# Reshaping a minibinder for a DUF2493 protein

The target, a DUF2493 domain-containing protein from a Pseudonocardiaceae bacterium: MDRPAETGARGRAWTYQLPEQPLPVRFRRVLVTGSREWTDVVVIREALAGEWGDGTAVLVSGACPRGADRIAEQVWTRWGGQLECHPADWHRHGRAAGYRRNAAMVALGADICLAFIRDDSPGASHTAELADAAGIPTAATPLHIGRTRDLSWAGF

The starting binder, 72 residues long: MSATVTIEPLEDDPDRLAVTVRIDGPDPDDAVTFFFQVPPDDVPDLDAAEADVARRYGGPIESYLERVRRQQ

The predicted pose of the binder on its target:
């Protein structure tokens, strides 16, 4: 036994060997994107509640430390949900790092994209457009002039 | 390929355990982190949680790896 039995208050850490041939396992993936200025928790919570199901779905997030990503992660984890986070270090790689990470997330696929877009959210709008182009069912928040879909959830 | 796994008490609920799995890509910007929670009824301590991580939490990770492989 090379690992400590316990690591006190901080927990335990180790290295896990990933399979070279992963089994074809499918989990429902709920992709979220949205404004870093988004603050309306109720809208996000109601949208996520519609996708919760039996609690086995994975919330896929760009892990932005504030705004829609952060709110969605907090709501989902408060319910006991599981996350797949794709952080970008925009301090090291500039603005393009975020767009690159968003495109990679969409390319992996998802069962639905929930977009919480407010005012000028070029990154979130781009992610939603890519998801739609990839055939991912995409639900955007209301109030988007010129790109409004019939999908709305908070006002129902 | 390998992942870094951390099990620790949740910050907002120290009676519950969180499992974090970080998978590094070739570029640090390609790293992915999975977050799971151990239900309070399922695991009484860190040793039991560690023994079960691959069985309990490996599915979403394998699903991600399969999707990455298909993009290659």
């Amino acid at each position: 036994m090379d690992r400590p039995a316990e690591t006190g208050a901080r927990g335990r850490a180790w290295t896990y060997q990933l399979p070279e041939q992963p089994l074809p396992v499918r989990f429902r993936r709920v992709l979220v994107t949205g404004s870093r200025e988004w603050t309306d928790v109720v809208v996000i919570r109601e949208a996520l509640a519609g996708e919760w199901g039996d609690g086995t779905a994975v919330l896929v997030s760009g892990a932005c430390p504030r705004g829609a990503d952060r709110i969605a992660e907090q709501v989902w984890t408060r319910w006991g949900g599981q996350l797949e986070c794709h952080p970008a270090d925009w301090h090291r790689h500039g603005r393009a790092a975020g767009y690159r990470r968003n495109a990679a997330m969409v390319a992996l696929g998802a069962d639905i994209c929930l977009a919480f877009i407010r005012d000028d959210s070029p990154g979130a709008s781009h992610t939603a457009e890519l998801a739609d182009a990839a055939g991912i069912p995409t639900a955007a928040t209301p109030l988007h002039i010129g790109r409004t879909r019939d999908l709305s959830w908070a006002g129902f | 390929m390998s992942a870094t796994v951390t099990i620790e008490p949740l910050e907002d609920d120290p009676d519950r355990l969180a499992v974090t799995v970080r998978i590094d890509g070739p570029d640090p910007d390609d790293a992915v982190t999975f977050f799971f929670q151990v239900p309070p009824d399922d695991v009484p301590d860190l040793d039991a949680a560690e023994a079960d991580v691959a069985r309990r939490y490996g599915g979403p990770i394998e699903s991600y790896l399969e999707r990455v492989r298909r993009q290659q």

The binder's first strand pairs with the target's R12–L18 stretch, and its third strand with target L83–C85. Its helix lies across the target's P19–F27 loop and reaches L108. All structures and outcomes here are model predictions, plausible but untested.

Each round makes replacements in the binder, starting from the best design so far.

## Round 1: V32→A, F35→S, Q37→W

Q: What happens when the third strand trades side-chain sizes?

A: The design scores far below the start. Originally, V32 rests on target E84 and H86, F35 covers target T77 and L83, and Q37 hydrogen-bonds to the T77 backbone. The variant has no reliable pose, so the cause is unclear.

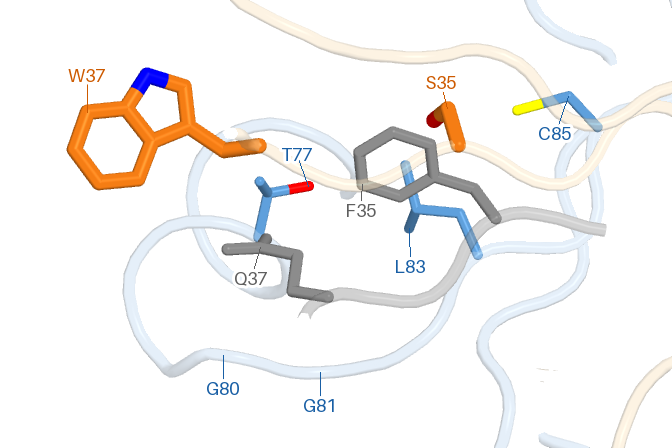
F35→S and Q37→W near target T77 and L83, with old side chains gray, new ones orange and target residues blue. The close-ups each come from a single predicted structure, whose polar contacts are dashed; the text counts only contacts that most of the models share.

## Round 2: Y57→F, S63→D, E66→N

Q: How do these helix replacements fare?

A: Predicted binding is improved, and all three carry forward. S63 bonded to the target's V25 backbone; D63 bonds to the F27 backbone and lies against V25 and R26, whose positive charge may suit it. N66 turns a glancing contact into packing on target P22 and a bond to the L23 backbone. Position 57 makes no lasting contact either way.

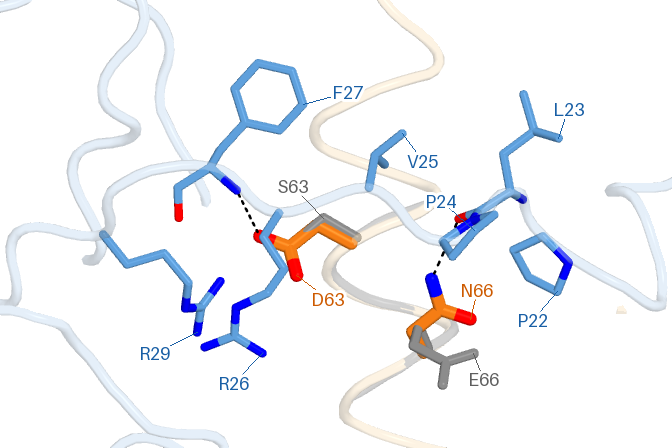
S63→D and E66→N beside target P22–F27.

## Round 3: V5→P, I7→V, D27→N, R70→P

Q: What follows from two prolines, a shorter side chain and a neutralized acid?

A: Predicted binding is weaker. Positions 5 and 7 lose their backbone bonds to target W14 and R12; proline has no amide hydrogen to donate. N27 also gives up a salt bridge to target R100. Removing R70 from beside the like-charged target R26 does not compensate.

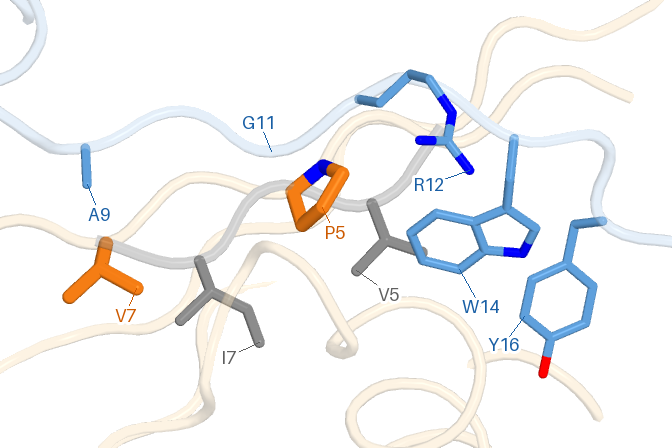
V5→P and I7→V near target R12, W14 and Y16.

## Round 4: L46→N, V53→L, E62→F, R69→S

Q: What does redistributing the helix's hydrophobic residues do?

A: The modelled interface deteriorates. N46 leaves target R12, and L53 only grazes W14, where valine packed. F62 reaches target L18 and P19 but cannot make glutamate's hydrogen bond to the L23 backbone.

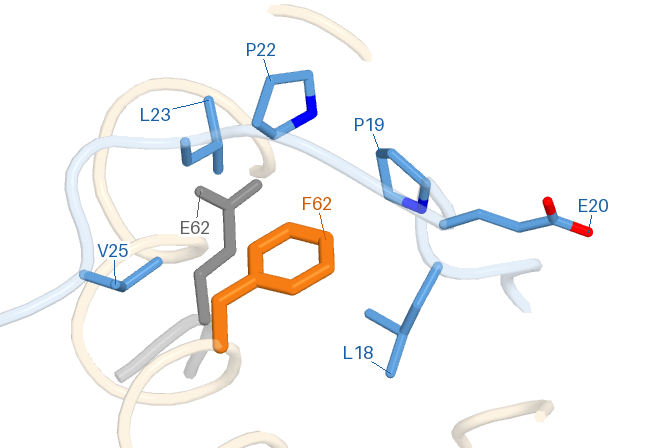
E62→F near target L18, P19 and L23.

## Round 5: E8→D, L46→E, E62→S, N66→D

Q: Does moving acidic groups around matter?

A: Predicted binding is essentially unchanged, and nothing is kept. E46 and D66 form salt bridges with target R12 and R26, but D66 drops asparagine's bond to the L23 backbone, perhaps offsetting the gain. S62 retains its own bond there.

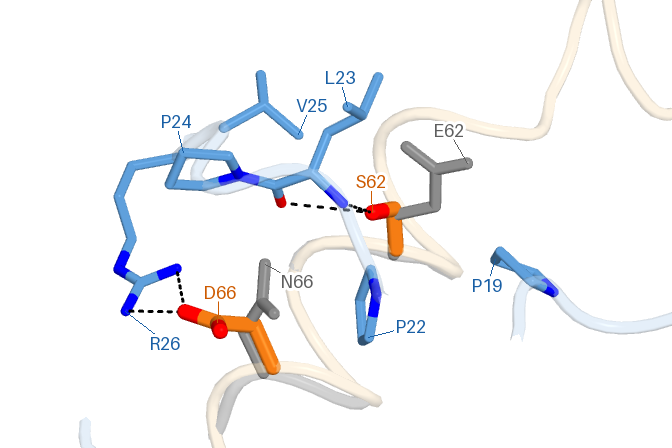
N66→D and E62→S beside target P22, L23 and R26.

## Round 6: A3→L, G59→I, L65→M

Q: How does the site respond to larger or longer nonpolar side chains?

A: The variant is far inferior by the score. I59 gains packing on target V25 and F27, but M65 loses P22. Binder positions 1 and 3 lose backbone pairing with target L18 and Y16, suggesting that leucine crowds the strand's end.

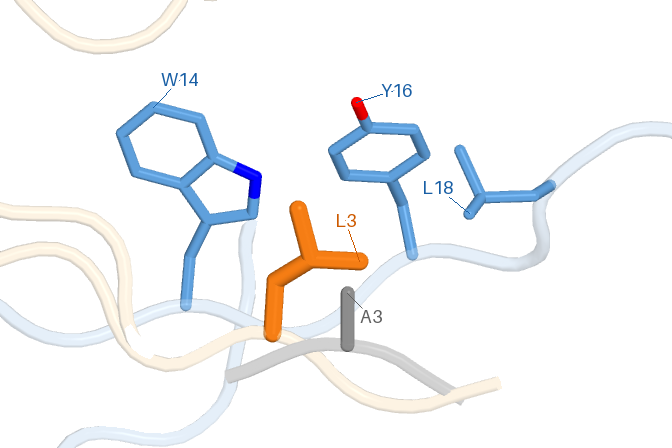
A3→L near target Y16 and L18.

## Round 7: F35→S, Q37→L, E50→Q, N66→D

Q: What comes of changing the third strand and helix together?

A: Predicted binding is greatly reduced. S35 keeps its backbone pairing with target L83 but loses the ring's packing. L37 touches target T77 without hydrogen bonding, and D66 again swaps the L23 bond for an R26 salt bridge. The losses may add up.

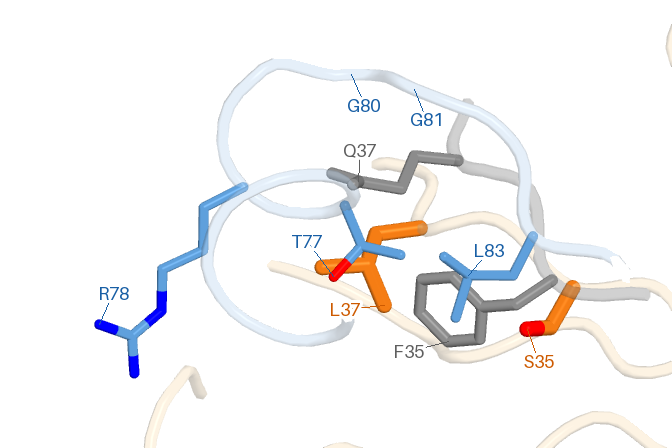
F35→S and Q37→L near target T77 and L83.

## Round 8: V32→I, L65→H, R69→E

Q: How do a longer strand residue and a more polar helix perform?

A: They score far below the best design so far. I32 keeps target H86 but loses E84. H65 abandons target L18 and P22, a nonpolar patch that probably suits leucine better.

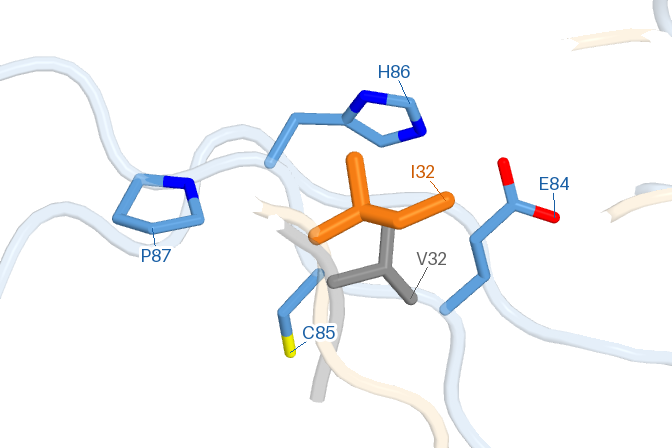
V32→I near target E84 and H86.

## Round 9: A3→V, F35→M, Q37→R, E50→S

Q: What if both pairing strands change, along with the helix?

A: Predicted binding is much weaker. The old residues contacted target Y16, L83, T77 and W14, respectively. The model cannot place the variant with confidence, so contacts cannot explain the result.

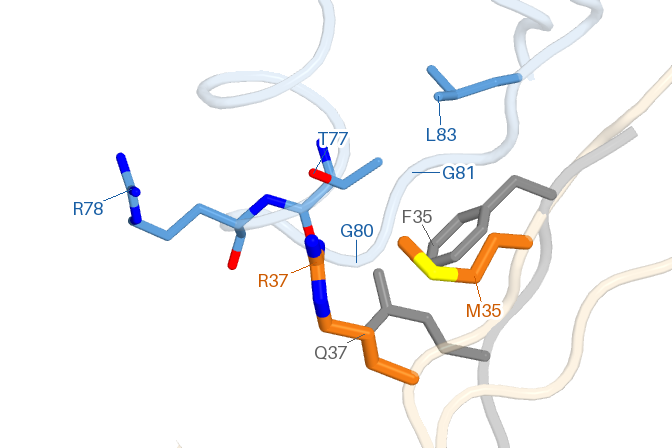
F35→M and Q37→R near target T77 and L83, with the variant laid onto the earlier pose.

## Round 10: A3→P, L46→A, I61→Q, R70→L

Q: What is the effect of a first-strand proline plus these helix replacements?

A: The modelled interface deteriorates sharply, and the binder shifts. Backbone pairing with target W14, Y16 and L18 disappears, plausibly because proline interrupts the strand. A46 also loses leucine's contact with target R12.

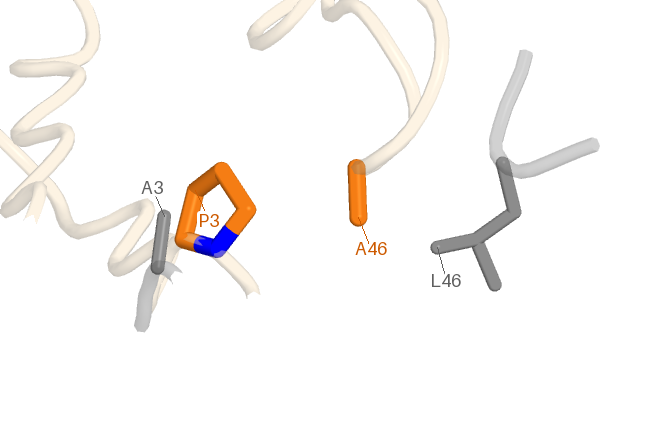
A3→P and L46→A, with the old binder laid onto the new pose and no target residue close enough to draw.

## Round 11: A31→T, F35→S, F36→Q, E62→S

Q: What happens when polar residues take the place of the third strand's F35 and F36?

A: Predicted binding is stronger, and all four replacements carry forward. F36 only packed on target Q82; Q36 also hydrogen-bonds to it and to the G80 backbone. Binder Q37 now bonds to target T77's side chain. S62 preserves glutamate's contacts, and T31 remains peripheral.

S35 again sheds packing, yet is tolerated here. The new hydrogen bonds may compensate, though no replacement is tested alone.

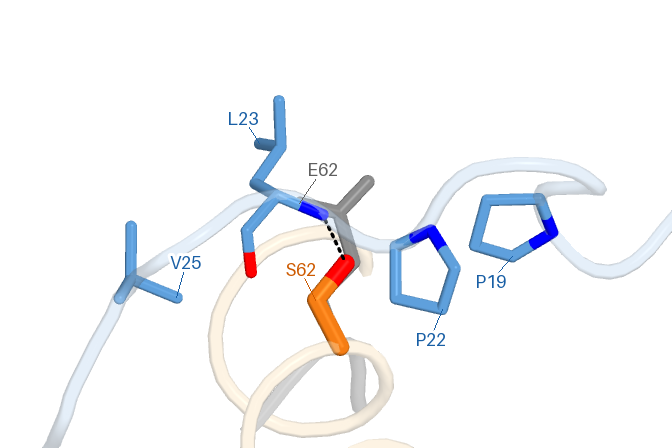
E62→S beside target P22 and L23.

## Round 12: A3→S, L17→F, V32→H, E50→D

Q: How do new polar groups and an added phenylalanine fare?

A: The design scores below the round 11 binder. S3, H32 and D50 add hydrogen bonds to target Y16, H86 and W14, and F17 reaches R10. However, binder positions 50 and 53 stop packing on W14, which may cost more.

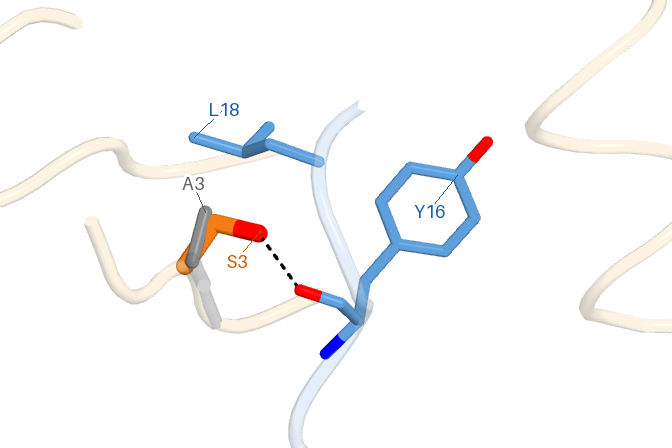
A3→S near target Y16 and L18.

## Round 13: Q36→R, G59→S, S62→E, D63→E

Q: What does lengthening these side chains do?

A: Predicted binding is far weaker. R36 keeps the bond to target G80 but loses the one to Q82. E63 still bonds to target F27 but leaves V25, while E62 adds P19. Binder V53 also loses target W14. These modest shifts only partly explain the drop.

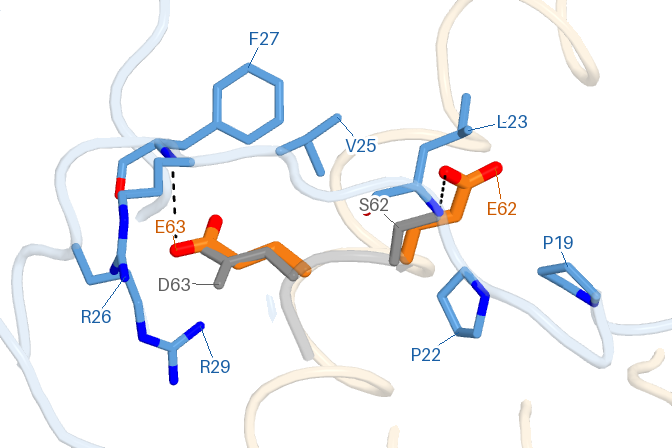
S62→E and D63→E along target P19–R29.

## Round 14: L17→F, I23→V, T33→K, D63→S

Q: What if position 63 returns to serine alongside these strand replacements?

A: The result is inferior by the score. S63 merely brushes target V25–F27, losing aspartate's packing and hydrogen bond. That is the likeliest cause, since V23 and K33 keep their contacts and F17 adds one with target R10.

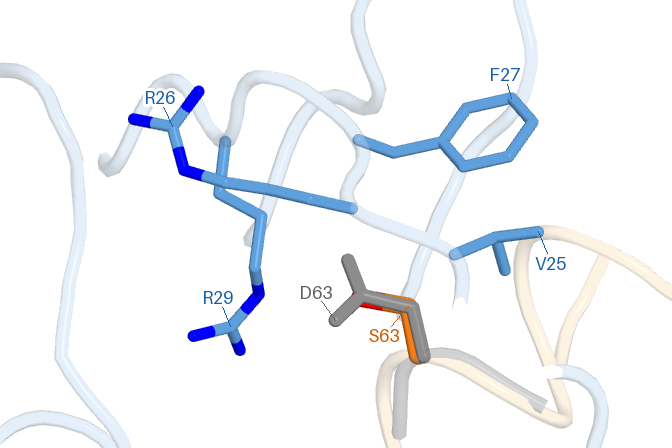
D63→S beside target V25, R26 and F27.

## Round 15: E8→G, Q37→M, E50→Q, A54→P

Q: How does the design respond to new side chains near target T77, W14 and Y16?

A: It scores about level and is not kept. M37 packs on T77 without glutamine's hydrogen bond. Q50 stays on W14 and adds a bond to target R12, while P54 settles against Y16. Gains and losses seem to balance.

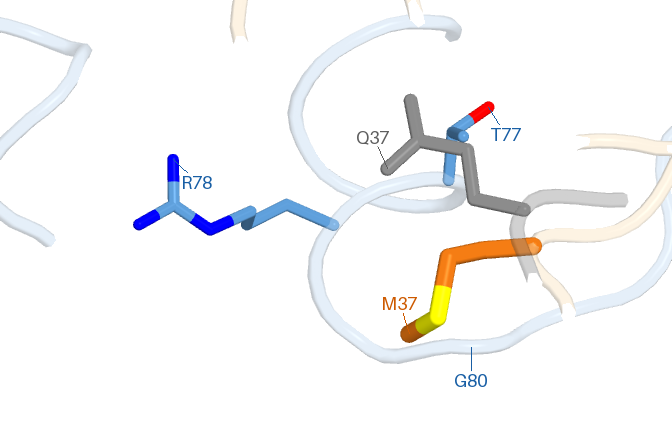
Q37→M near target T77.

## Round 16: A3→K, Q36→L, P40→S, R67→Y

Q: What follows from swapping charged, polar and nonpolar groups across the site?

A: Predicted binding falls steeply, and the pose moves. The first strand unpairs from target R12, W14 and Y16. L36 cannot make glutamine's bonds to target G80 and Q82. Y67 touches target A104 and A107 but loses arginine's packing and backbone bond at L108.

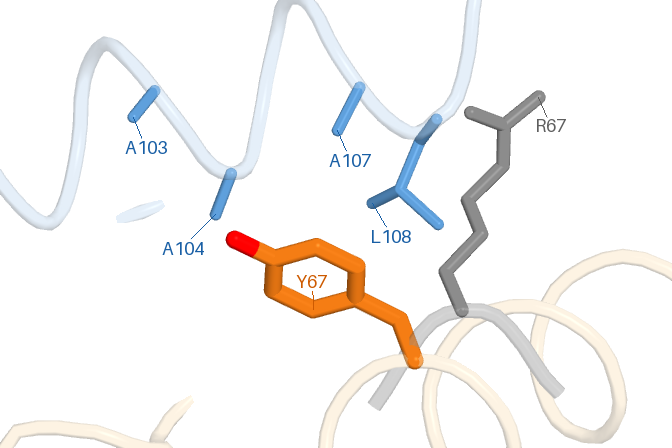
R67→Y near target A104, A107 and L108, with the old binder laid onto the new pose.

## Round 17: I23→V, V32→A, D42→E

Q: Does trimming two strand residues and extending a loop acid matter?

A: Predicted binding is reduced. V23 still meets target L18, and position 42 stays off the interface. A32 hardly reaches target H86, so the loss of valine's packing is a plausible cause.

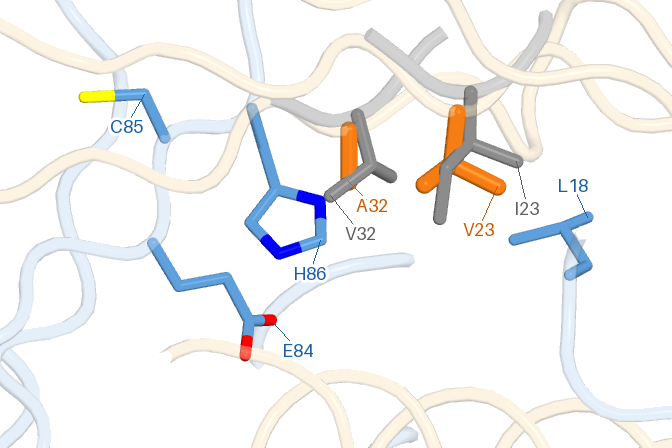
V32→A and I23→V near target H86 and L18.

## The resulting design

The best design overall comes from round 11 and includes the round 2 replacements. It scores far above the start, with a confidently modelled interface.

Its sequence: MSATVTIEPLEDDPDRLAVTVRIDGPDPDDTVTFSQQVPPDDVPDLDAAEADVARRFGGPISDYLNRVRRQQ

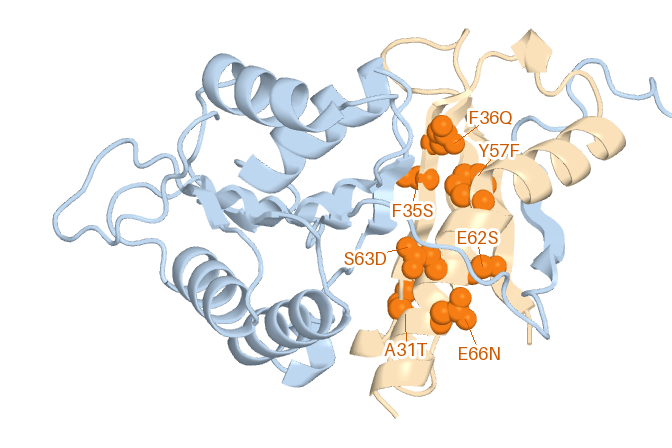
The final complex, with the target pale blue, the binder pale orange and changed side chains as orange spheres.

## What this target wants

The predictions favor intact backbone pairing at both strands. Binder positions 1, 3, 5 and 7 pair along target G11–L18, with a small alanine at 3 and hydrophobic cover on W14 from V5, I7 and V53. Positions 33 and 35 pair with target C85 and L83. Alongside them, valine at 32 suits target H86, and glutamine at 36 suits G80 and Q82.

On the helix, the model favors hydrogen-bonding side chains at 62, 63 and 66 facing the target loop's backbone, particularly aspartate at 63. L65 supplies nonpolar packing on target P22, and R67 holds L108. Binder D27, D29 and D30 complement target R100.

The predictions argue against proline in the first strand, bulk at position 3, and giving up established packing or backbone bonds for new contacts. Because every round combines replacements, these preferences remain inferences.